# Designing a nanobody against Betabaculovirus 38.8K

The target was 38.8K from Betabaculovirus, possibly a single domain of it: MYYYWNKLREYLWGWIERRIEECENRLEMLETDILYLYNKTNEHDDDGYESDGSNLGIFIKSRINDDTQLQYITGPSDRYDTRKKLYMDMEKIIDRKEENPRVKIKEYNELLQRAGFEVSKITDNTLIIKGGTYENVKDFF

The starting nanobody (both chains are numbered sequentially, without an antibody scheme): QVQLVESGGGLVQAGGSLRLSCAASGSISSFKETGWYRQAPGKQRELVAAIFKNYSITYADSVKGRFTLSRDNAKNTVYLQMNSLKPEDTAVYYCNVYHDSEYWGQGTQVTVSS

The two are predicted to dock like this:
């Protein structure tokens, strides 16, 4: 009796664990694809230095898997204001004039890595911070 | 503009201790990074220890358990307590902060004799 129940339990548990892992992987892939498409559509003319203007925005949001999305926003004033509206569902941490936004973004990315955050770059302006809580990322800035 | 004043370097025998100090002209609690780097002859400058604005602390693997970074916000000073010193710890130690940009001290020599 115990032999058959144990064998069935092990089989079902293994199957369930595999299905859960598969679902989690598919959800993560879909969320990442959505972030990429959304940001690519909104960043089509971001050419770095020429479009940097003097503005820097940093917005954050929690992801489903307890990761944190960190969104940089740059550009000349009118485009910058338009881009900020695309991320109104996110918490604004920084919104200021910045002489060299692209340089500052590189410095922040390096600081995040030195502080032990696992940074995954989706686009030049969109990062996923793995293993960091929303509050830890927020307090860093 | 942040000004950094380092002190506490010198010559010490292996197994000994030193305490490095770095006083800053600004409020160090607002700095995104505060800490120490070192550069040994013929090597690139490497991180030794840093404390970040969110209070996380990073140590180089080679100094974990022997060095302790601390910060006194009232005195705007960061300290590096270096215990169980080894000859391979011999280097110029630089105070480093990041506030609105990166700032470096002039460096202080630490020499550990065998």
């Amino acid at each position: 009796m115990y032999y058959y129940w144990n064998k069935l339990r092990e089989y079902l548990w293994g199957w369930i664990e595999r299905r859960i892992e598969e679902c989690e992987n598919r959800l993560e892939m879909l969320e990442t694809d959505i972030l990429y498409l959304y940001n690519k559509t909104n960043e089509h003319d971001d050419d770095g230095y020429e479009s940097d203007g003097s503005n820097l925005g940093i917005f954050i949001k929690s992801r489903i898997n307890d990761d944190t999305q960190l969104q940089y926003i740059t550009g000349p004033s009118d485009r910058y204001d338009t881009r900020k509206k695309l991320y109104m569902d996110m918490e604004k941490i920084i919104d200021r004039k910045e002489e060299n936004p692209r340089v500052k973004i590189k410095e922040y990315n390096e600081l995040l890595q030195r502080a032990g955050f696992e940074v995954s770059k989706i686009t030049d302006n969109t990062l996923i911070i793995k293993g960091g809580t929303y509050e830890n990322v927020k307090d860093f800035f | 503009q942040v000004q950094l004043v380092e002190s506490g370097g010198g010559l010490v025998q292996a197994g000994g201790s030193l305490r490095l100090s770095c006083a800053a002209s600004g409020s160090i609690s607002s700095f995104k990074e505060t800490g120490w780097y070192r550069q040994a002859p013929g090597k690139q400058r490497e991180l030794v220890a840093a404390i970040f604005k969110n209070y996380s602390i990073t140590y180089a693997d080679s100094v974990k358990g022997r060095f302790t970074l601390s910060r006194d916000n009232a005195k705007n000073t960061v300290y590096l307590q270096m215990n169980s010193l080894k000859p391979e710890d011999t280097a110029v130690y630089y105070c480093n902060v990041y506030h609105d940009s990166e700032y470096w001290g002039q460096g202080t020599q630490v020499t550990v004799s065998s």

All structures and binding outcomes described here were computed, not measured.

## CDR1, CDR3 and the target helix

The first variant put threonine in place of Lys32, serine in place of Tyr98 and threonine in place of Ser101, and made for a worse predicted binder than the start. Lys32 in CDR1 had rested against the target's Tyr108 and Leu111. In CDR3, Tyr98 had hydrogen-bonded to target Lys104 and Glu107 and packed along their helix, while Ser101 only grazed Lys104. The variant had no reliable pose. Shorter side chains may have left gaps, but no single edit could be blamed.

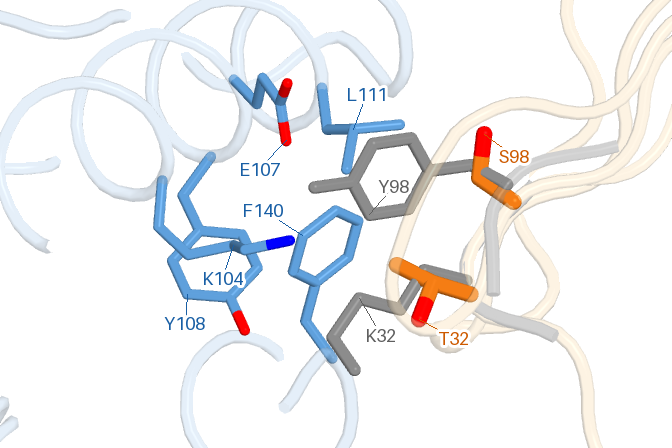
Serine for Tyr98 and threonine for Lys32, overlaid on the earlier pose near target Lys104, Glu107, Tyr108 and Leu111, with old side chains gray, new ones orange and target residues blue. Only one of the repeated predictions is pictured each time, with dashes for its possible hydrogen bonds; the discussion ignores those that don't recur across predictions.

With glutamine in place of Asp100, the target was predicted to be held more weakly. This CDR3 residue had hydrogen-bonded to target Lys104 through its backbone, and the variant's placement was uncertain. Glutamine has the same backbone, so the cost may have come from losing a negative charge near the lysine.

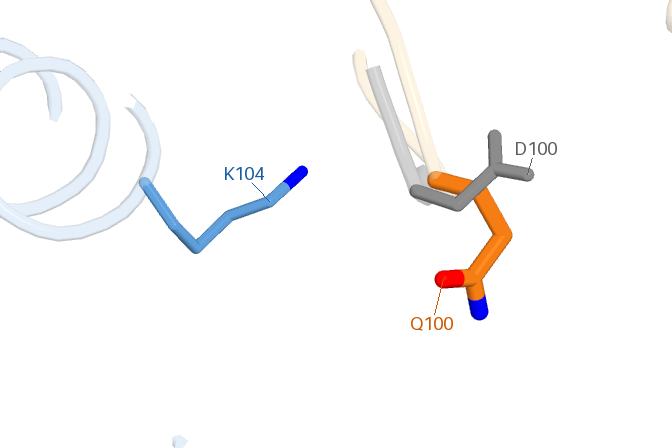
Glutamine for Asp100, beside target Lys104.

A variant with serine in place of Lys32, leucine in place of Phe52 and threonine in place of Tyr98 was expected to bind less tightly than the working design, still the starting sequence. Phe52 in CDR2 had lain against target Arg114, Ala115 and Phe140. Every edit shrank a packing side chain, and no dependable complex emerged, but their effects could not be separated.

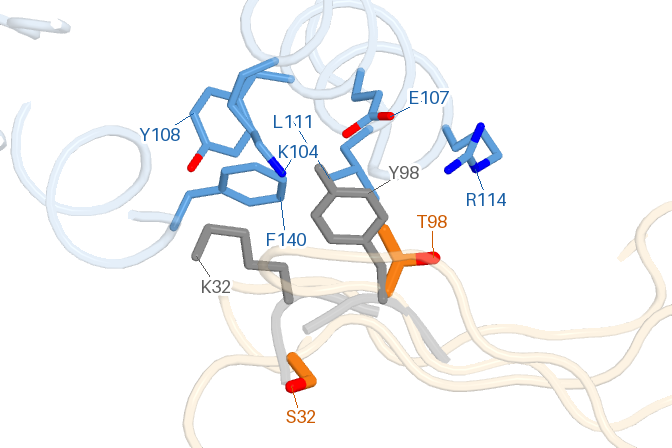
Threonine for Tyr98 and serine for Lys32, overlaid on the earlier pose near target Lys104, Glu107, Tyr108, Leu111 and Phe140.

The sequence containing methionine in place of Glu33 bound more loosely in the prediction. This CDR1 glutamate had packed against target Leu111 and formed a salt bridge with Arg114. The variant could not be placed with confidence. Methionine can pack but cannot pair with a charge, which suggested that the salt bridge mattered.

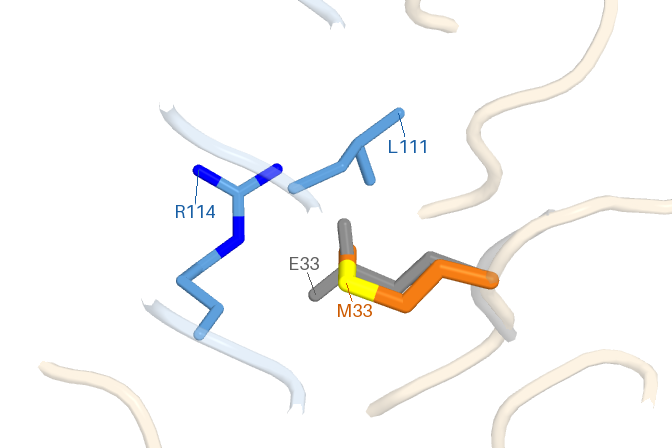
Methionine for Glu33, overlaid on the earlier pose beside target Leu111 and Arg114.

## CDR2 and the target's C-terminal patch

The predicted effect of asparagine in place of Ser56 was an improvement. The CDR2 serine had scarcely reached target Ala115, whereas the longer amide hydrogen-bonded to its backbone, a plausible source of the gain. Neighbouring contacts shifted too: the binder's Asn54 traded packing on target Asp139 for Phe117, Phe52 lost its packing on Phe140, and Lys53 its packing on Phe141. This variant became the working design.

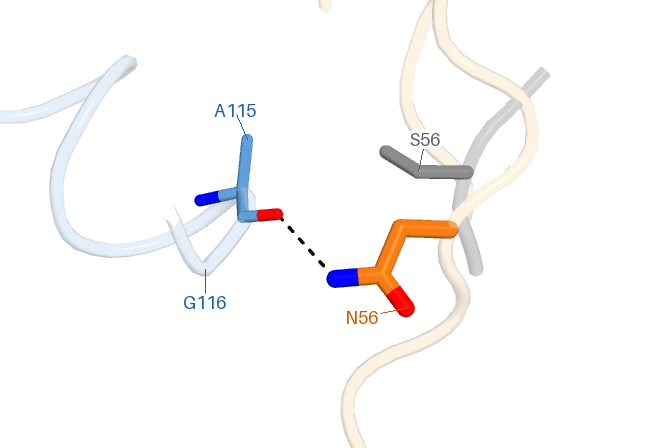
Asparagine for Ser56, beside target Ala115 and Gly116.

Arginine in place of Lys53 made for a worse binder in the model. The CDR2 lysine had packed against target Phe140 and hydrogen-bonded to the backbone of Phe141. Arginine kept the packing but lost the bond, perhaps because its broad, flat tip fitted less well. Lysine stayed.

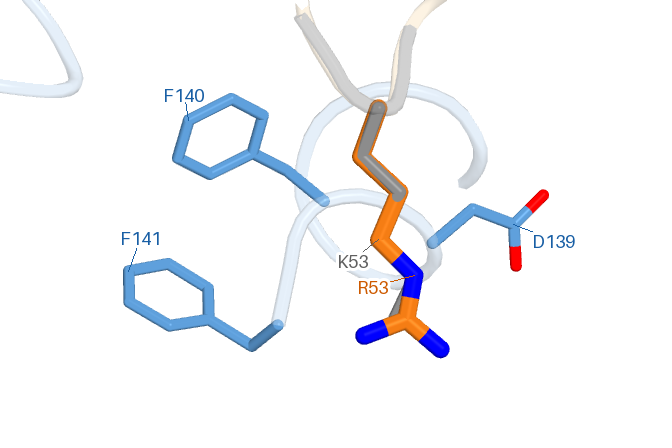
Arginine for Lys53, near target Asp139, Phe140 and Phe141.

## The helix face and the loop beyond it

With tryptophan in place of Lys32, the target was expected to be held far more weakly. In the working design, the lysine lay against target Tyr108, Leu111 and Phe141. Such surroundings might seem to suit an aromatic ring, yet the variant had no trustworthy pose. The rigid indole was probably too large for the space.

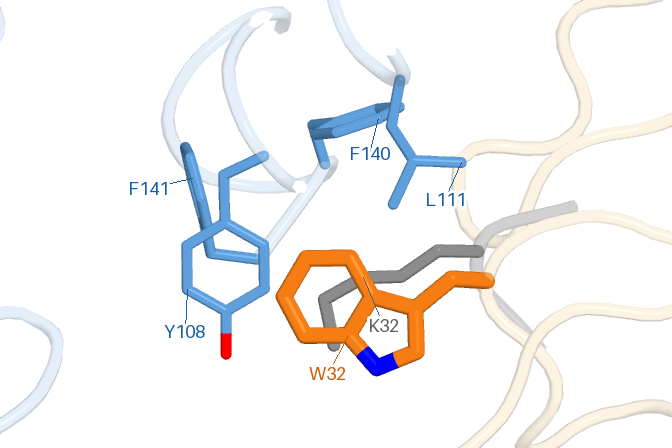
Tryptophan for Lys32, among target Tyr108, Leu111, Phe140 and Phe141.

One would expect the variant with leucine in place of Asn56 to bind far less tightly than the working design. Leucine is about the size of asparagine, but its side chain cannot hydrogen-bond to the backbone of target Ala115. The predicted complex became unreliable, consistent with a need for a polar group here.

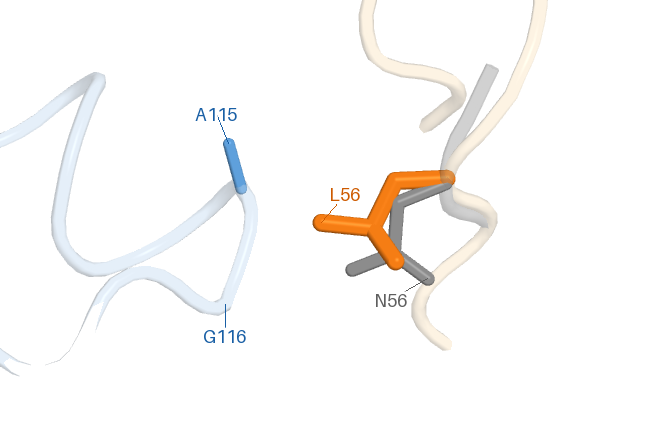
Leucine for Asn56, overlaid on the earlier pose beside target Ala115 and Gly116.

The sequence containing phenylalanine in place of Tyr98 was modelled as binding more loosely. The ring still packed against target Glu107 and Leu111, but the hydrogen bonds to Lys104 and Glu107 disappeared, as did the packing on Tyr108. Since the edit removed only the hydroxyl, that group appeared to help anchor CDR3.

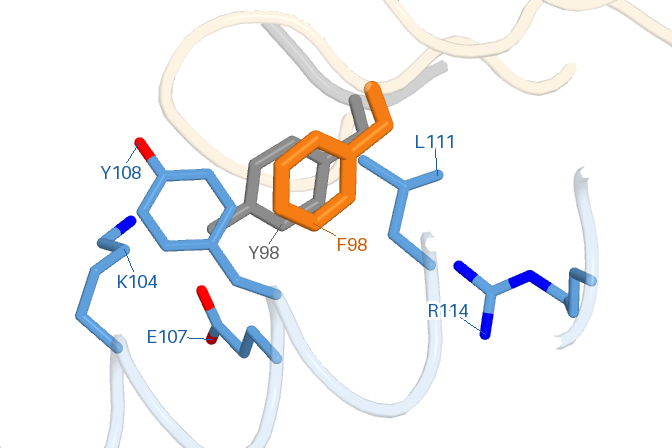
Phenylalanine for Tyr98, near target Lys104, Glu107, Tyr108 and Leu111.

## The rim and centre of the interface

The computed effect of aspartate in place of His99 was an improvement. Neither residue at this CDR3 position touched the target consistently, so direct contacts did not explain it. Elsewhere, the binder's Asp100 gained a salt bridge with target Arg96, and Phe52 and Lys53 regained their packing on target Phe140 and Phe141, respectively. Asn54 lost contact with target Phe117, and Tyr98 with Tyr108. The edit may have acted through loop shape or overall charge, and it joined Asn56 in the working design.

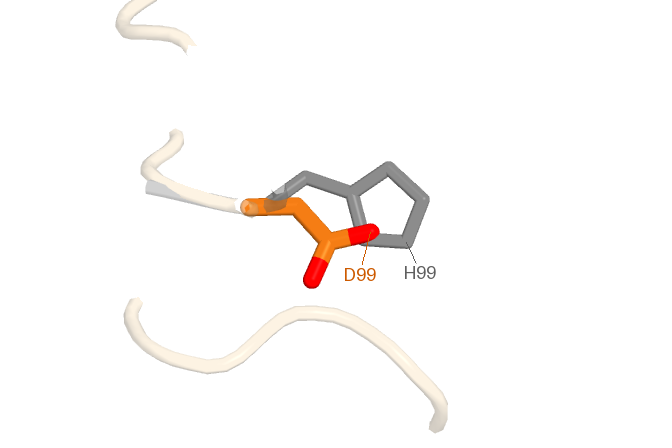
Aspartate for His99, with no target residue near enough to be drawn.

Lysine in place of Phe52 made for a far worse predicted binder. The ring had been nestled among target Leu111, Arg114, Ala115 and Phe140, and the variant found no convincing pose. Lysine would presumably bring a positive charge into a largely nonpolar site, next to an arginine.

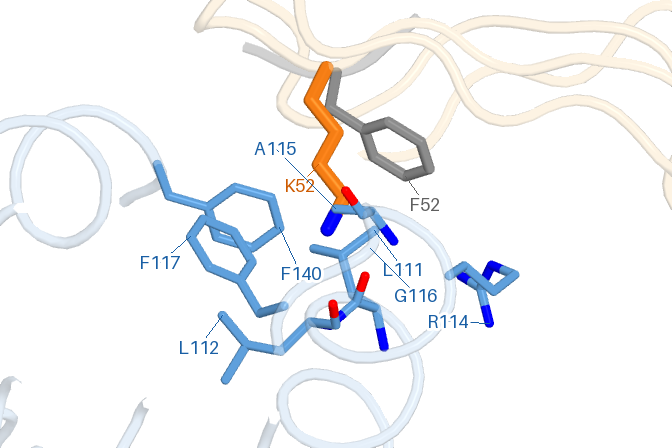
Lysine for Phe52, overlaid on the earlier pose near target Leu111, Arg114, Ala115 and Phe140.

With isoleucine in place of Lys32, the target was predicted to be held more tightly. Lysine had packed against target Tyr108 and Leu111, while isoleucine packed against Tyr108 and Phe140. A compact hydrocarbon probably suited this nonpolar patch, supplying packing without lysine's charge or tryptophan's bulk. The gain came even though the binder's Asp100 lost a hydrogen bond and packing with target Tyr108 and lay close to the like-charged target Glu98. Ile32 was carried forward.

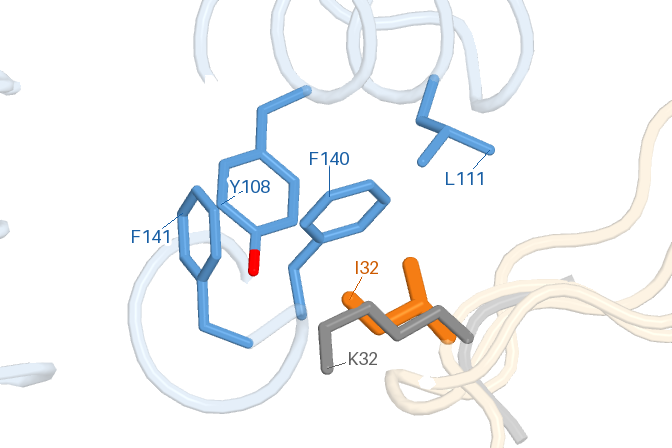
Isoleucine for Lys32, among target Tyr108, Leu111, Phe140 and Phe141.

A variant with isoleucine in place of Thr34, glycine in place of Tyr55 and glycine in place of Ser101 was expected to bind more tightly than the working design. None of the old residues, in CDR1, CDR2 and CDR3 respectively, had a lasting contact with the target. Of the new ones, only Gly101 brushed target Lys104, and the binder's Asp100 lost its salt bridge with target Arg96. The contacts did not account for the gain, and no edit could be credited alone. All three entered the working design.

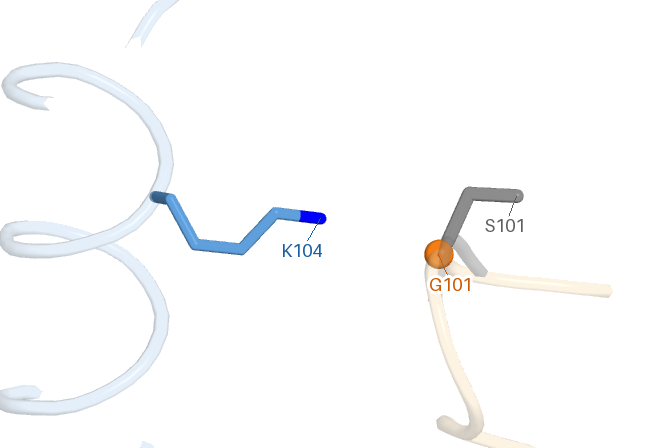
Glycine for Ser101, beside target Lys104.

## Polar contacts in CDR3 and CDR2

The sequence containing proline in place of Tyr98 bound far more loosely in the model. The tyrosine had hydrogen-bonded to target Lys104 and Glu107 and packed against Glu107 and Leu111, whereas the variant's pose was unresolved. Proline lacks both the aromatic ring and the hydroxyl, and may also have distorted CDR3.

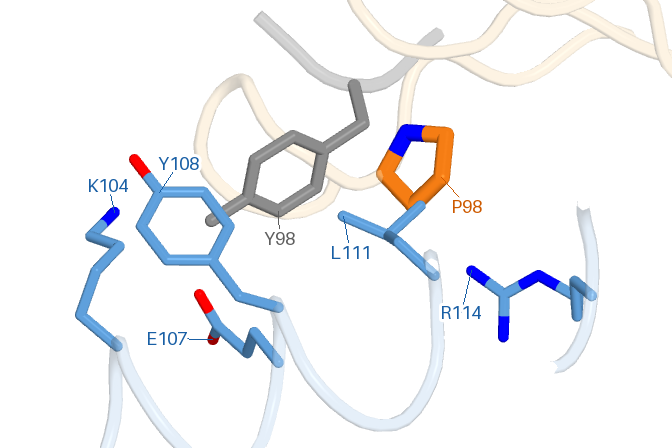
Proline for Tyr98, overlaid on the earlier pose near target Lys104, Glu107, Tyr108 and Leu111.

The predicted effect of threonine in place of Asn56 was a reduction in binding. By then, the asparagine hydrogen-bonded to target Asn136 as well as to the backbone of Ala115. Threonine made only glancing contact with Ala115. Like the original serine, it was polar but apparently too short, so asparagine stayed.

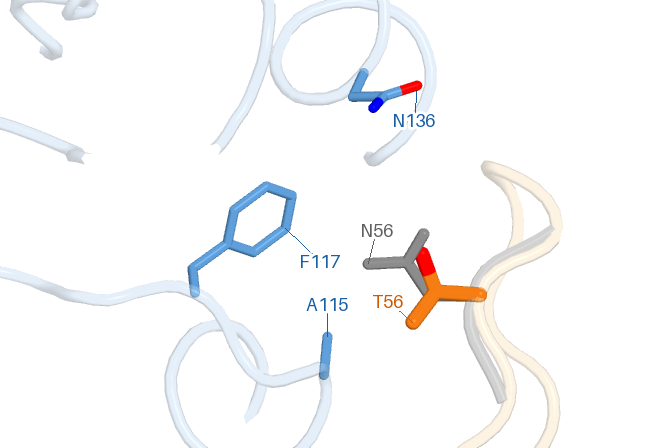
Threonine for Asn56, near target Ala115, Phe117 and Asn136.

## The whole interface

The best design carried Ile32, Ile34, Gly55, Asn56, Asp99 and Gly101. It was predicted to bind far better than the start, and its interface was modelled with confidence.

Its sequence was: QVQLVESGGGLVQAGGSLRLSCAASGSISSFIEIGWYRQAPGKQRELVAAIFKNGNITYADSVKGRFTLSRDNAKNTVYLQMNSLKPEDTAVYYCNVYDDGEYWGQGTQVTVSS

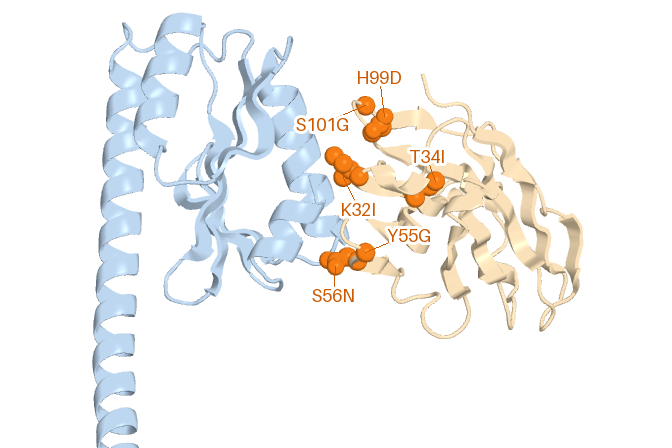
The whole final complex, with the target pale blue, the binder pale orange and side chains that differ from the start as orange spheres.

Against this target, the predictions favored a nonpolar centre with well-placed polar groups around it. In the centre, a compact hydrophobe at binder position 32 and phenylalanine at 52 covered target Leu111, Ala115 and Phe140. Target Arg114 was held by a salt bridge from Glu33 and by hydrogen bonds from framework Tyr37 and, to its backbone, Thr58, although the last two were never varied.

Along the helix, the predictions preferred tyrosine at binder position 98, with its hydroxyl available to target Lys104 and Glu107, and aspartate at 99 and 100. In CDR2, they preferred lysine at 53 to reach the backbone of target Phe141, and asparagine at 56 to link target Ala115 and Asn136. The binder's Asn54, left unedited, lay against target Asn136, Asp139 and Phe140.

The predictions argued against a bulky ring at binder position 32, loss of the charge at 33 or 100, lysine at 52, arginine at 53, a short or nonpolar side chain at 56, and loss of the hydroxyl or ring at 98.